# Antibody variants against a Methylobacterium DUF6894 protein

A phenylalanine flanked by acidic residues in a loop marked the binding site on this target, a DUF6894 domain-containing protein from Methylobacterium. Nearby strands and helices contributed both hydrophobic and charged side chains.

Target sequence: MPRYFFDVHDGGPEFDDTGTELAGPDESYAKARSLLPDIAREEIPRNGDHRTFTVLVKDENGQPVYSATLTYAGIRLQR

Starting antibody Fv: VH: QVQLVQSGAEVKKPGASVKVSCKAFGYGALITYIHWVRQAPGQGLEWVGWINMDDGGTNYAQKFQGRVTMTRDTSISTAYMELSRLRSDDTAVYYCARNLTYKKYLLIWGQGTMVTVSS VL: DIQMTQSPSSVSASVGDRVTIACRASESINNYLNWYQQRPGKAPQLLIYAASSLASGVPSRFSGSGSGTDFTLTINSLQPEDFATYYCQQGYTSRWTFGGGTKLEIK

Folding the sequences together gives this model.
């Protein structure tokens, strides 16, 4: 099965050196779409009002095949 | 929130095998890695290996190659670690812990499972 | 596999003291160095990741520094709840390794 690598940018790049075997590129897109909300669910409650998470999916040749971004921006309106 | 709940304490004889379970509760459990880390009484932490909960791929510390098998059952969000040919120096608390695919650290830990190997 | 060496193996200190714990990797791990605190009878807890980033909820008296092979954890103004064992861990390679631990005892 082809292997895909899910690099995430969360303040700086974090490289996926291991990768995951998936049936093909459509499965890699679906995986990225499920990964971003999970990252946000874990990180935003811990780490404040402004977060941007970007996933870059690469194939075995290092070629980018998908990119997605999720942004959270909270604004404190009262003290 | 995500929790990891491990199976109960085990007492085994030398030469036997033990299988410890780690059930994940909460969102995201099926798209992460489960690591196993052990700690002998009064000793430091020792990394045993990981399993990818998505593809079932594993990576084991050299010391445990040939004696450890990690598996998962995605239908119940559970990881397993089986250690065979037990010796008295395998007596330890065995922790499971989780990271997401890109993280290089362990944030969520199980409560630990004491495995005692004695004759 | 990358060996992680912690020093000292134990340290005794008073409340209010500044404590520094060292961790050395056998080869460069860039900034893929994490610190954990383990209180007696408890699972380890992440303190610091990526050498210097505080985990959520960790008091600012904890700080981490270093890159490459040499890393330090510093605790400023030691508190009674800081009595614990501290471990470094590298996540640079596919096979992770922990340091041997540093036991911090409060006088």

All structures and outcomes here were computed, and none was confirmed by experiment. H: and L: mark the antibody's heavy and light chains, target residues have no prefix, and numbering is sequential along each chain. Each step was compared with the reference, the best design up to that point.

1. In the model, L:A55E in CDR-L2 appeared to boost binding. The alanine had only grazed R46, whereas the longer, negatively charged glutamate formed a salt bridge with it, which probably explained the gain. This variant became the reference.

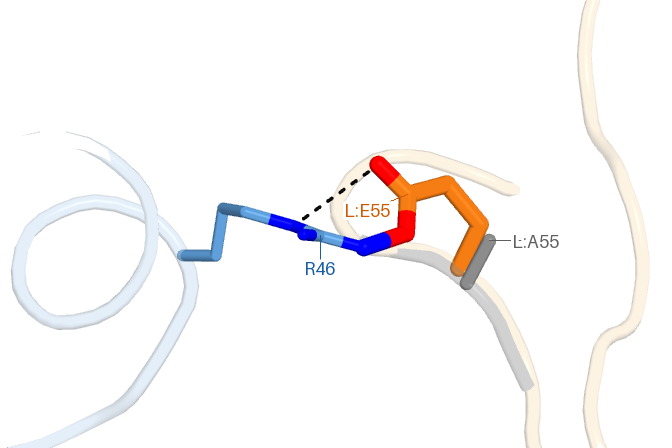
L:A55E beside R46, with the old side chain gray, the new one orange and the target blue. Only one of the repeated predictions is pictured each time, with dashes for its possible hydrogen bonds; the description keeps to bonds found in a majority of the models.

2. Together, H:Y33K, H:T101Y and L:S94L likely enhanced binding, according to the prediction. In CDR-H3, H:T101 had just brushed L35, but tyrosine packed against D16 and L35 and hydrogen-bonded to the F6 backbone. H:K33 replaced faint contacts at T18 and G19 with a salt bridge to D17, against which L:L94 also settled. The pose shifted, and CDR-H2 lost contacts with R3 and T20. No single mutation could be credited, and all three were carried forward.

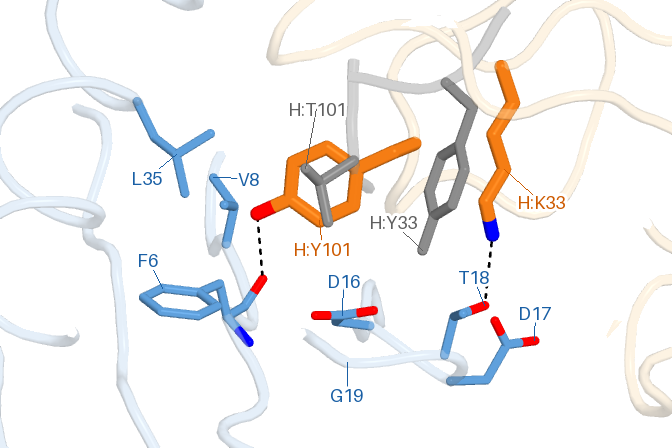
H:T101Y and H:Y33K with target residues including F6, D16, D17 and L35.

3. With H:R98K, H:L100Y and H:K103P, the antibody was predicted to bind far more loosely than the reference. The original CDR-H3 residues had contacted E42, E43 and D10, respectively. The variant could not be placed reliably, so disrupted salt bridges or a loop distorted by proline remained only possibilities.

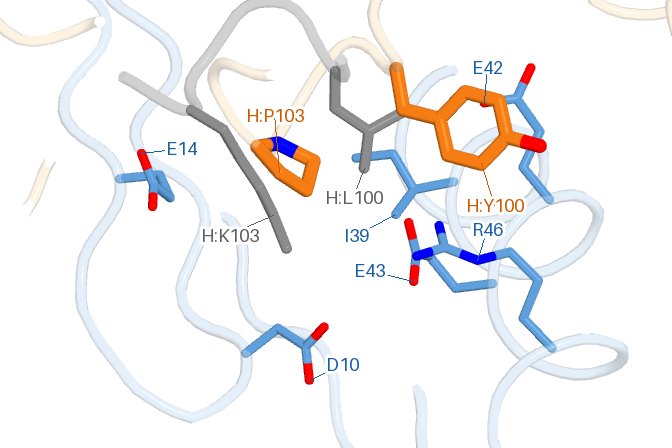
H:L100Y and H:K103P with target residues including D10, E42 and E43.

4. Carrying H:D54Y, H:L100D and H:Y101H, the binder was expected to fall far short of the reference. No dependable pose emerged. Plausibly, H:D54Y removed the charge that paired with K31, while H:L100D put an acid where leucine had rested against the acidic E43.

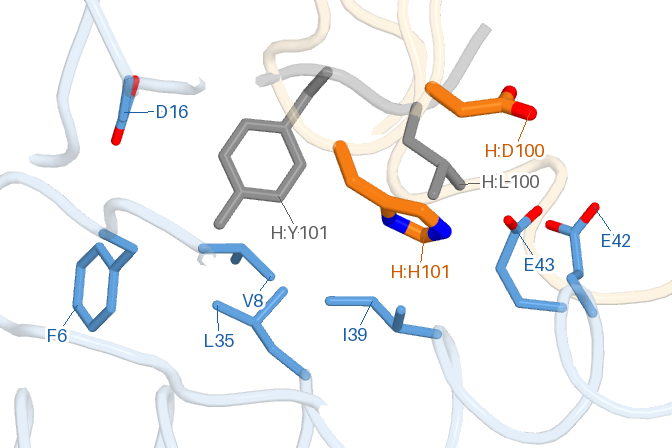
H:Y101H and H:L100D laid onto the earlier design's pose, near F6, L35 and E43.

5. H:Y101M appeared to compromise modelled binding. Methionine packed against F6 and K31, but gave up the tyrosine's contacts with D16 and L35 and its backbone hydrogen bond. A hydrophobic side chain alone seemed insufficient here, and tyrosine stayed.

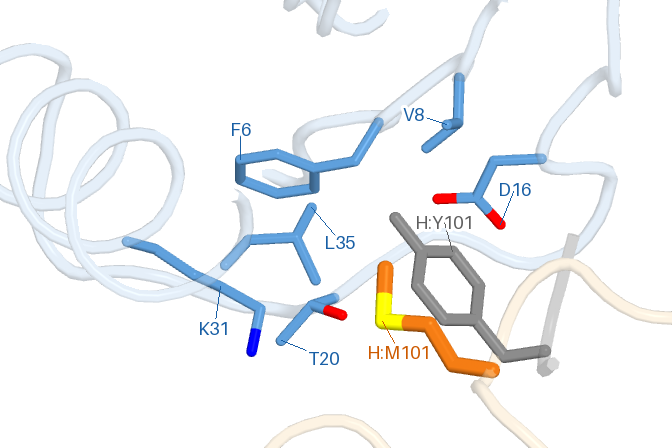
H:Y101M among target residues including F6, D16, K31 and L35.

6. From what the model said, H:D54E with H:L100N likely diminished binding greatly. Glutamate kept the K31 salt bridge, and asparagine exchanged packing against E43 for a hydrogen bond. Elsewhere, H:I31 left I39 and H:Y101 lost its bond to F6, suggesting that the new polar contact did not repay the disturbance around it.

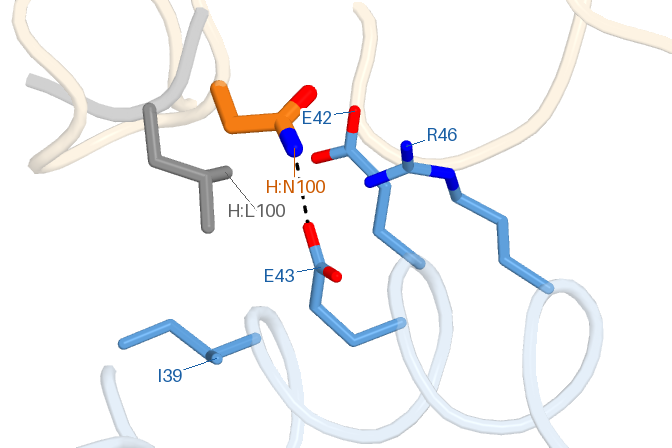
H:L100N with I39, E42, E43 and R46.

7. H:G26L gave a binder predicted to be about as tight as the reference. Neither glycine nor leucine at this CDR-H1 position made lasting contact with the target, and the mutation was not kept.

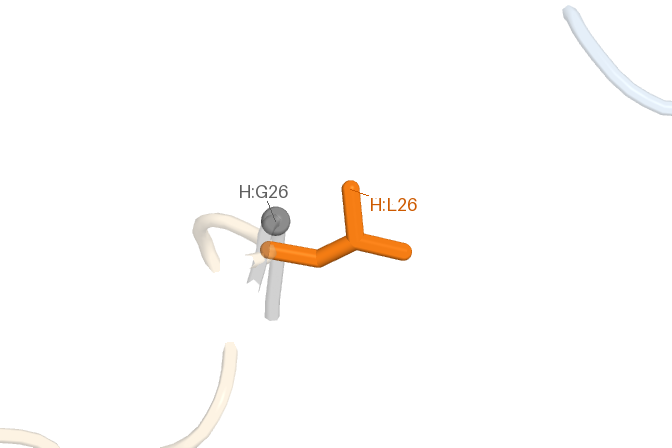
H:G26L, with no target residue near enough to draw.

8. With H:K103R and L:E55Q included, the design was expected to outbind the reference. H:K103 had paired only with D10, whereas arginine bridged D10, E14 and E43, despite the positive R51 nearby. Its broad guanidinium group seemed well suited to this acidic cluster. L:Q55 gave up the R46 salt bridge, so that contact was evidently dispensable in this combination. Both mutations entered the reference.

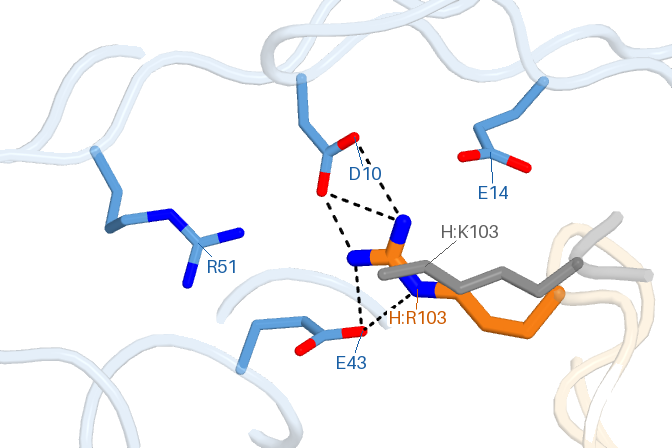
H:K103R with D10, E14, E43 and R51.

9. In the calculation, H:L100E, H:Y101R and H:L107G appeared to compromise binding severely. The model found no trustworthy arrangement. Glutamate may have repelled E42, and arginine may have fitted poorly against F6 and L35. H:L107 had scarcely touched R46, though glycine there could have loosened the loop.

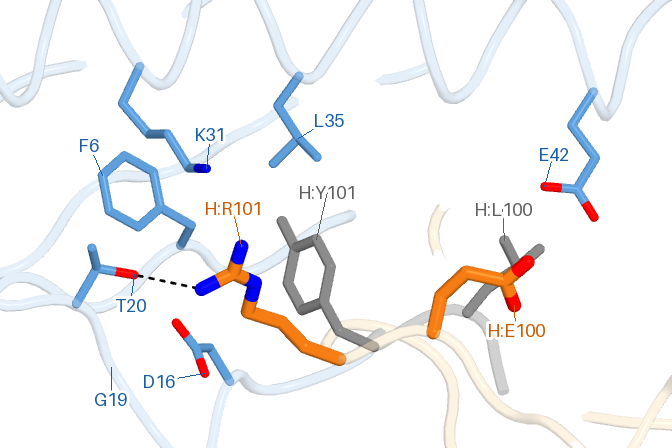
H:Y101R and H:L100E with target residues including F6, D16, L35 and E42.

10. The reversion H:R103K likely diminished binding, by the model's account. Lysine reached D10 and E14 but missed E43, and H:Y101 stopped packing against F6. Because L:Q55 remained, this step isolated the arginine's advantage, which probably came from engaging the whole acidic cluster.

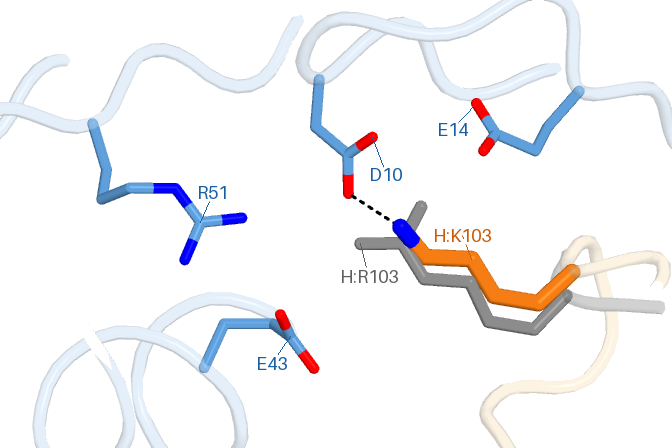
H:R103K with D10, E14, E43 and R51.

11. Combining H:K33Y, H:Y102M and L:Y32K produced a much looser predicted binder than the reference. H:Y33 lay against T18 without the D17 salt bridge, H:M102 kept V8 but lost I39 and the E43 hydrogen bond, and L:K32 traded F15 packing for a salt bridge to E14. The pose moved, restoring CDR-H2 contacts but breaking the bond from H:Y101 to F6. The individual effects could not be separated.

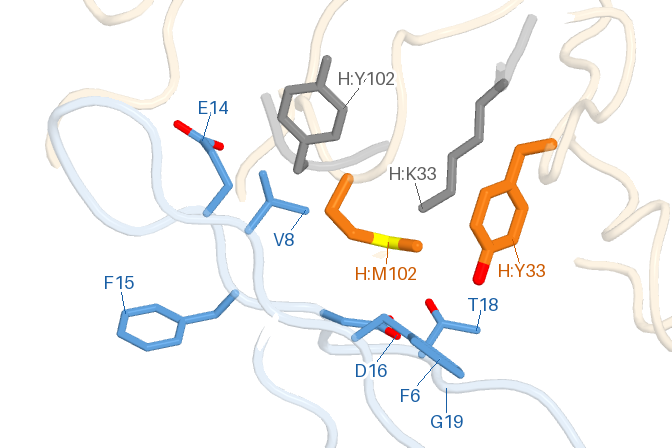
H:Y102M and H:K33Y with target residues including F6, V8, D16 and T18.

12. With H:L30F, H:Y102H and H:R103L in place, the binder was computed to trail the reference by a wide margin. The replaced residues had touched S34, the V8 and I39 patch, and the acidic cluster, respectively. The new contacts were too uncertain to interpret, although leucine could not have supplied the arginine's salt bridges.

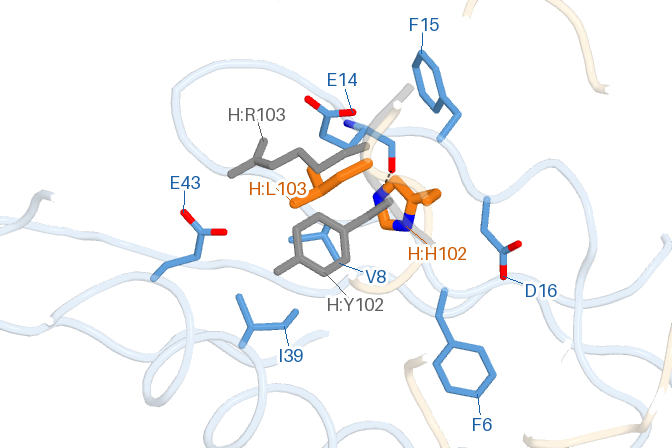
H:Y102H and H:R103L with target residues including V8, E14, I39 and E43.

13. H:Y101F appeared to weaken predicted binding. Phenylalanine preserved the ring's packing against F6, D16 and L35, but lacked the hydroxyl and lost the hydrogen bond to the F6 backbone. This small chemical change gave the cleanest evidence that the bond mattered.

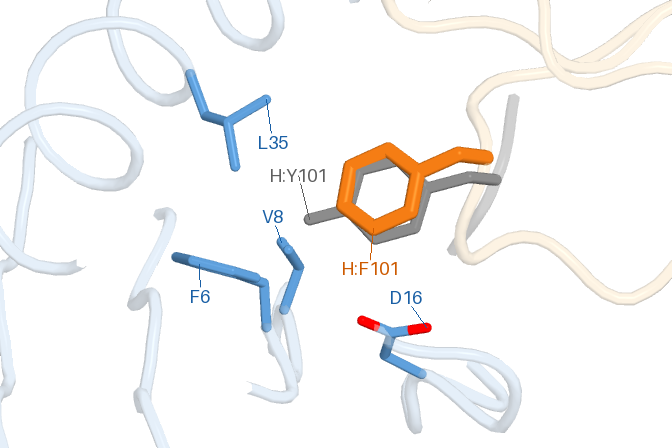
H:Y101F with F6, V8, D16 and L35.

14. According to the model, H:W50Y, H:L100H and H:K104I likely reduced binding sharply. H:W50 had only skimmed T18, while H:L100 had rested on E42 and H:K104 had held both F15 and D17. Losing that lysine was a plausible cause, but there was no reliable pose to support the idea.

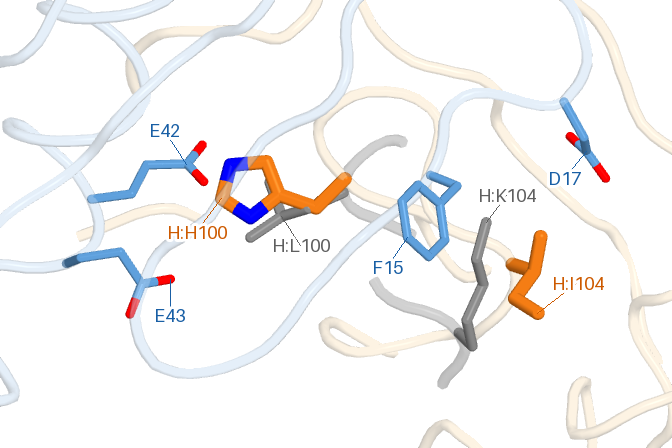
H:K104I and H:L100H with F15, D17, E42 and E43.

15. H:Y101G, L:Y32F and L:L94I yielded a binder modelled as far looser than the reference. Glycine lost the tyrosine's contacts, and the pose shifted. Neither L:F32 nor H:K104 packed against F15, and L:I94 lay against T18 instead of D17. Removing the H:Y101 ring probably contributed, although the light-chain mutations may have too.

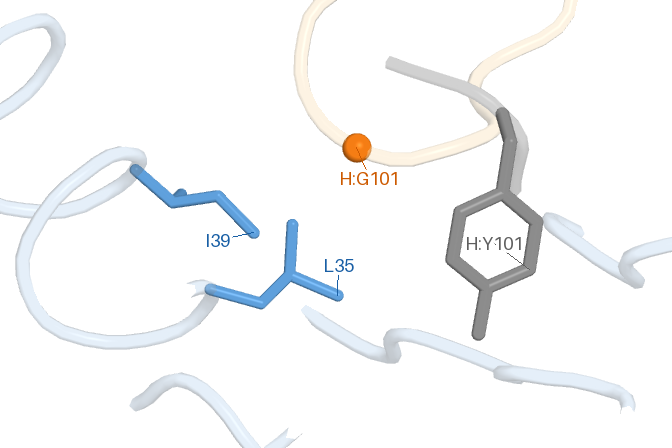
H:Y101G near L35 and I39, with the old binder laid onto the new pose.

16. Bearing H:L30T and H:L100N, the design was expected to underperform the reference greatly. H:T30 touched D38 instead of S34, and H:N100 replaced packing against E42 with a hydrogen bond to E43. F15 lost its packing with H:K104 and L:Y32. As in step 6, asparagine accompanied losses elsewhere, but it was never tested alone.

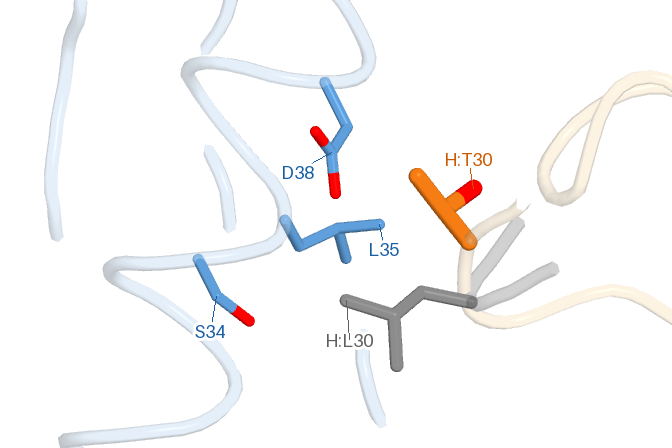
H:L30T with S34, L35 and D38.

The best design overall came from step 8 and was predicted to bind far better than the start, with a confidently modelled interface. Its net mutations were H:Y33K, H:T101Y, H:K103R, L:A55Q and L:S94L.

Final sequence: VH: QVQLVQSGAEVKKPGASVKVSCKAFGYGALITKIHWVRQAPGQGLEWVGWINMDDGGTNYAQKFQGRVTMTRDTSISTAYMELSRLRSDDTAVYYCARNLYYRKYLLIWGQGTMVTVSS VL: DIQMTQSPSSVSASVGDRVTIACRASESINNYLNWYQQRPGKAPQLLIYAASSLQSGVPSRFSGSGSGTDFTLTINSLQPEDFATYYCQQGYTLRWTFGGGTKLEIK

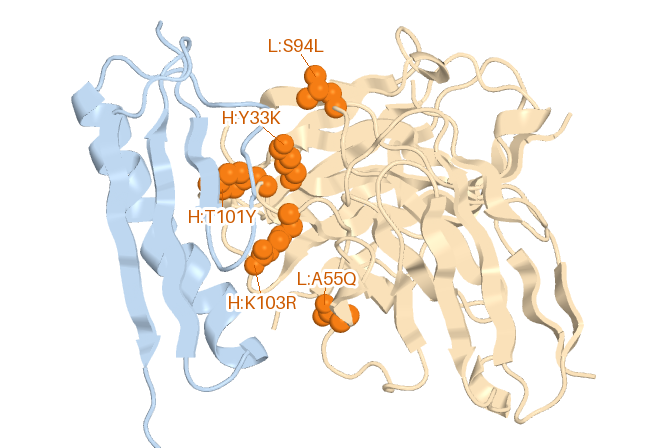
The whole final complex, with the target pale blue, the binder pale orange and side chains that differ from the start as orange spheres.

Against this target, the predictions favored a CDR-H3 that placed aromatic rings on the hydrophobic patch and positive charges on the surrounding acids. Single mutations supported two choices directly: H:Y101, with its ring against F6, D16 and L35 and its hydrogen bond to the F6 backbone, and H:R103, spanning D10, E14 and E43.

Contacts and combined mutations gave less direct support to H:Y102 against V8 and I39, H:L100 against E42, and L:Y32 against F15. The same held for the salt bridges from H:K33 and H:K104 to D17, H:R98 to E42, and H:D54 to K31. The predictions argued against removing the ring or hydroxyl of H:Y101 and, more tentatively, against polar or acidic replacements for H:L100, loosening the hold on F15, or stripping positive charge from residues facing the acidic loop.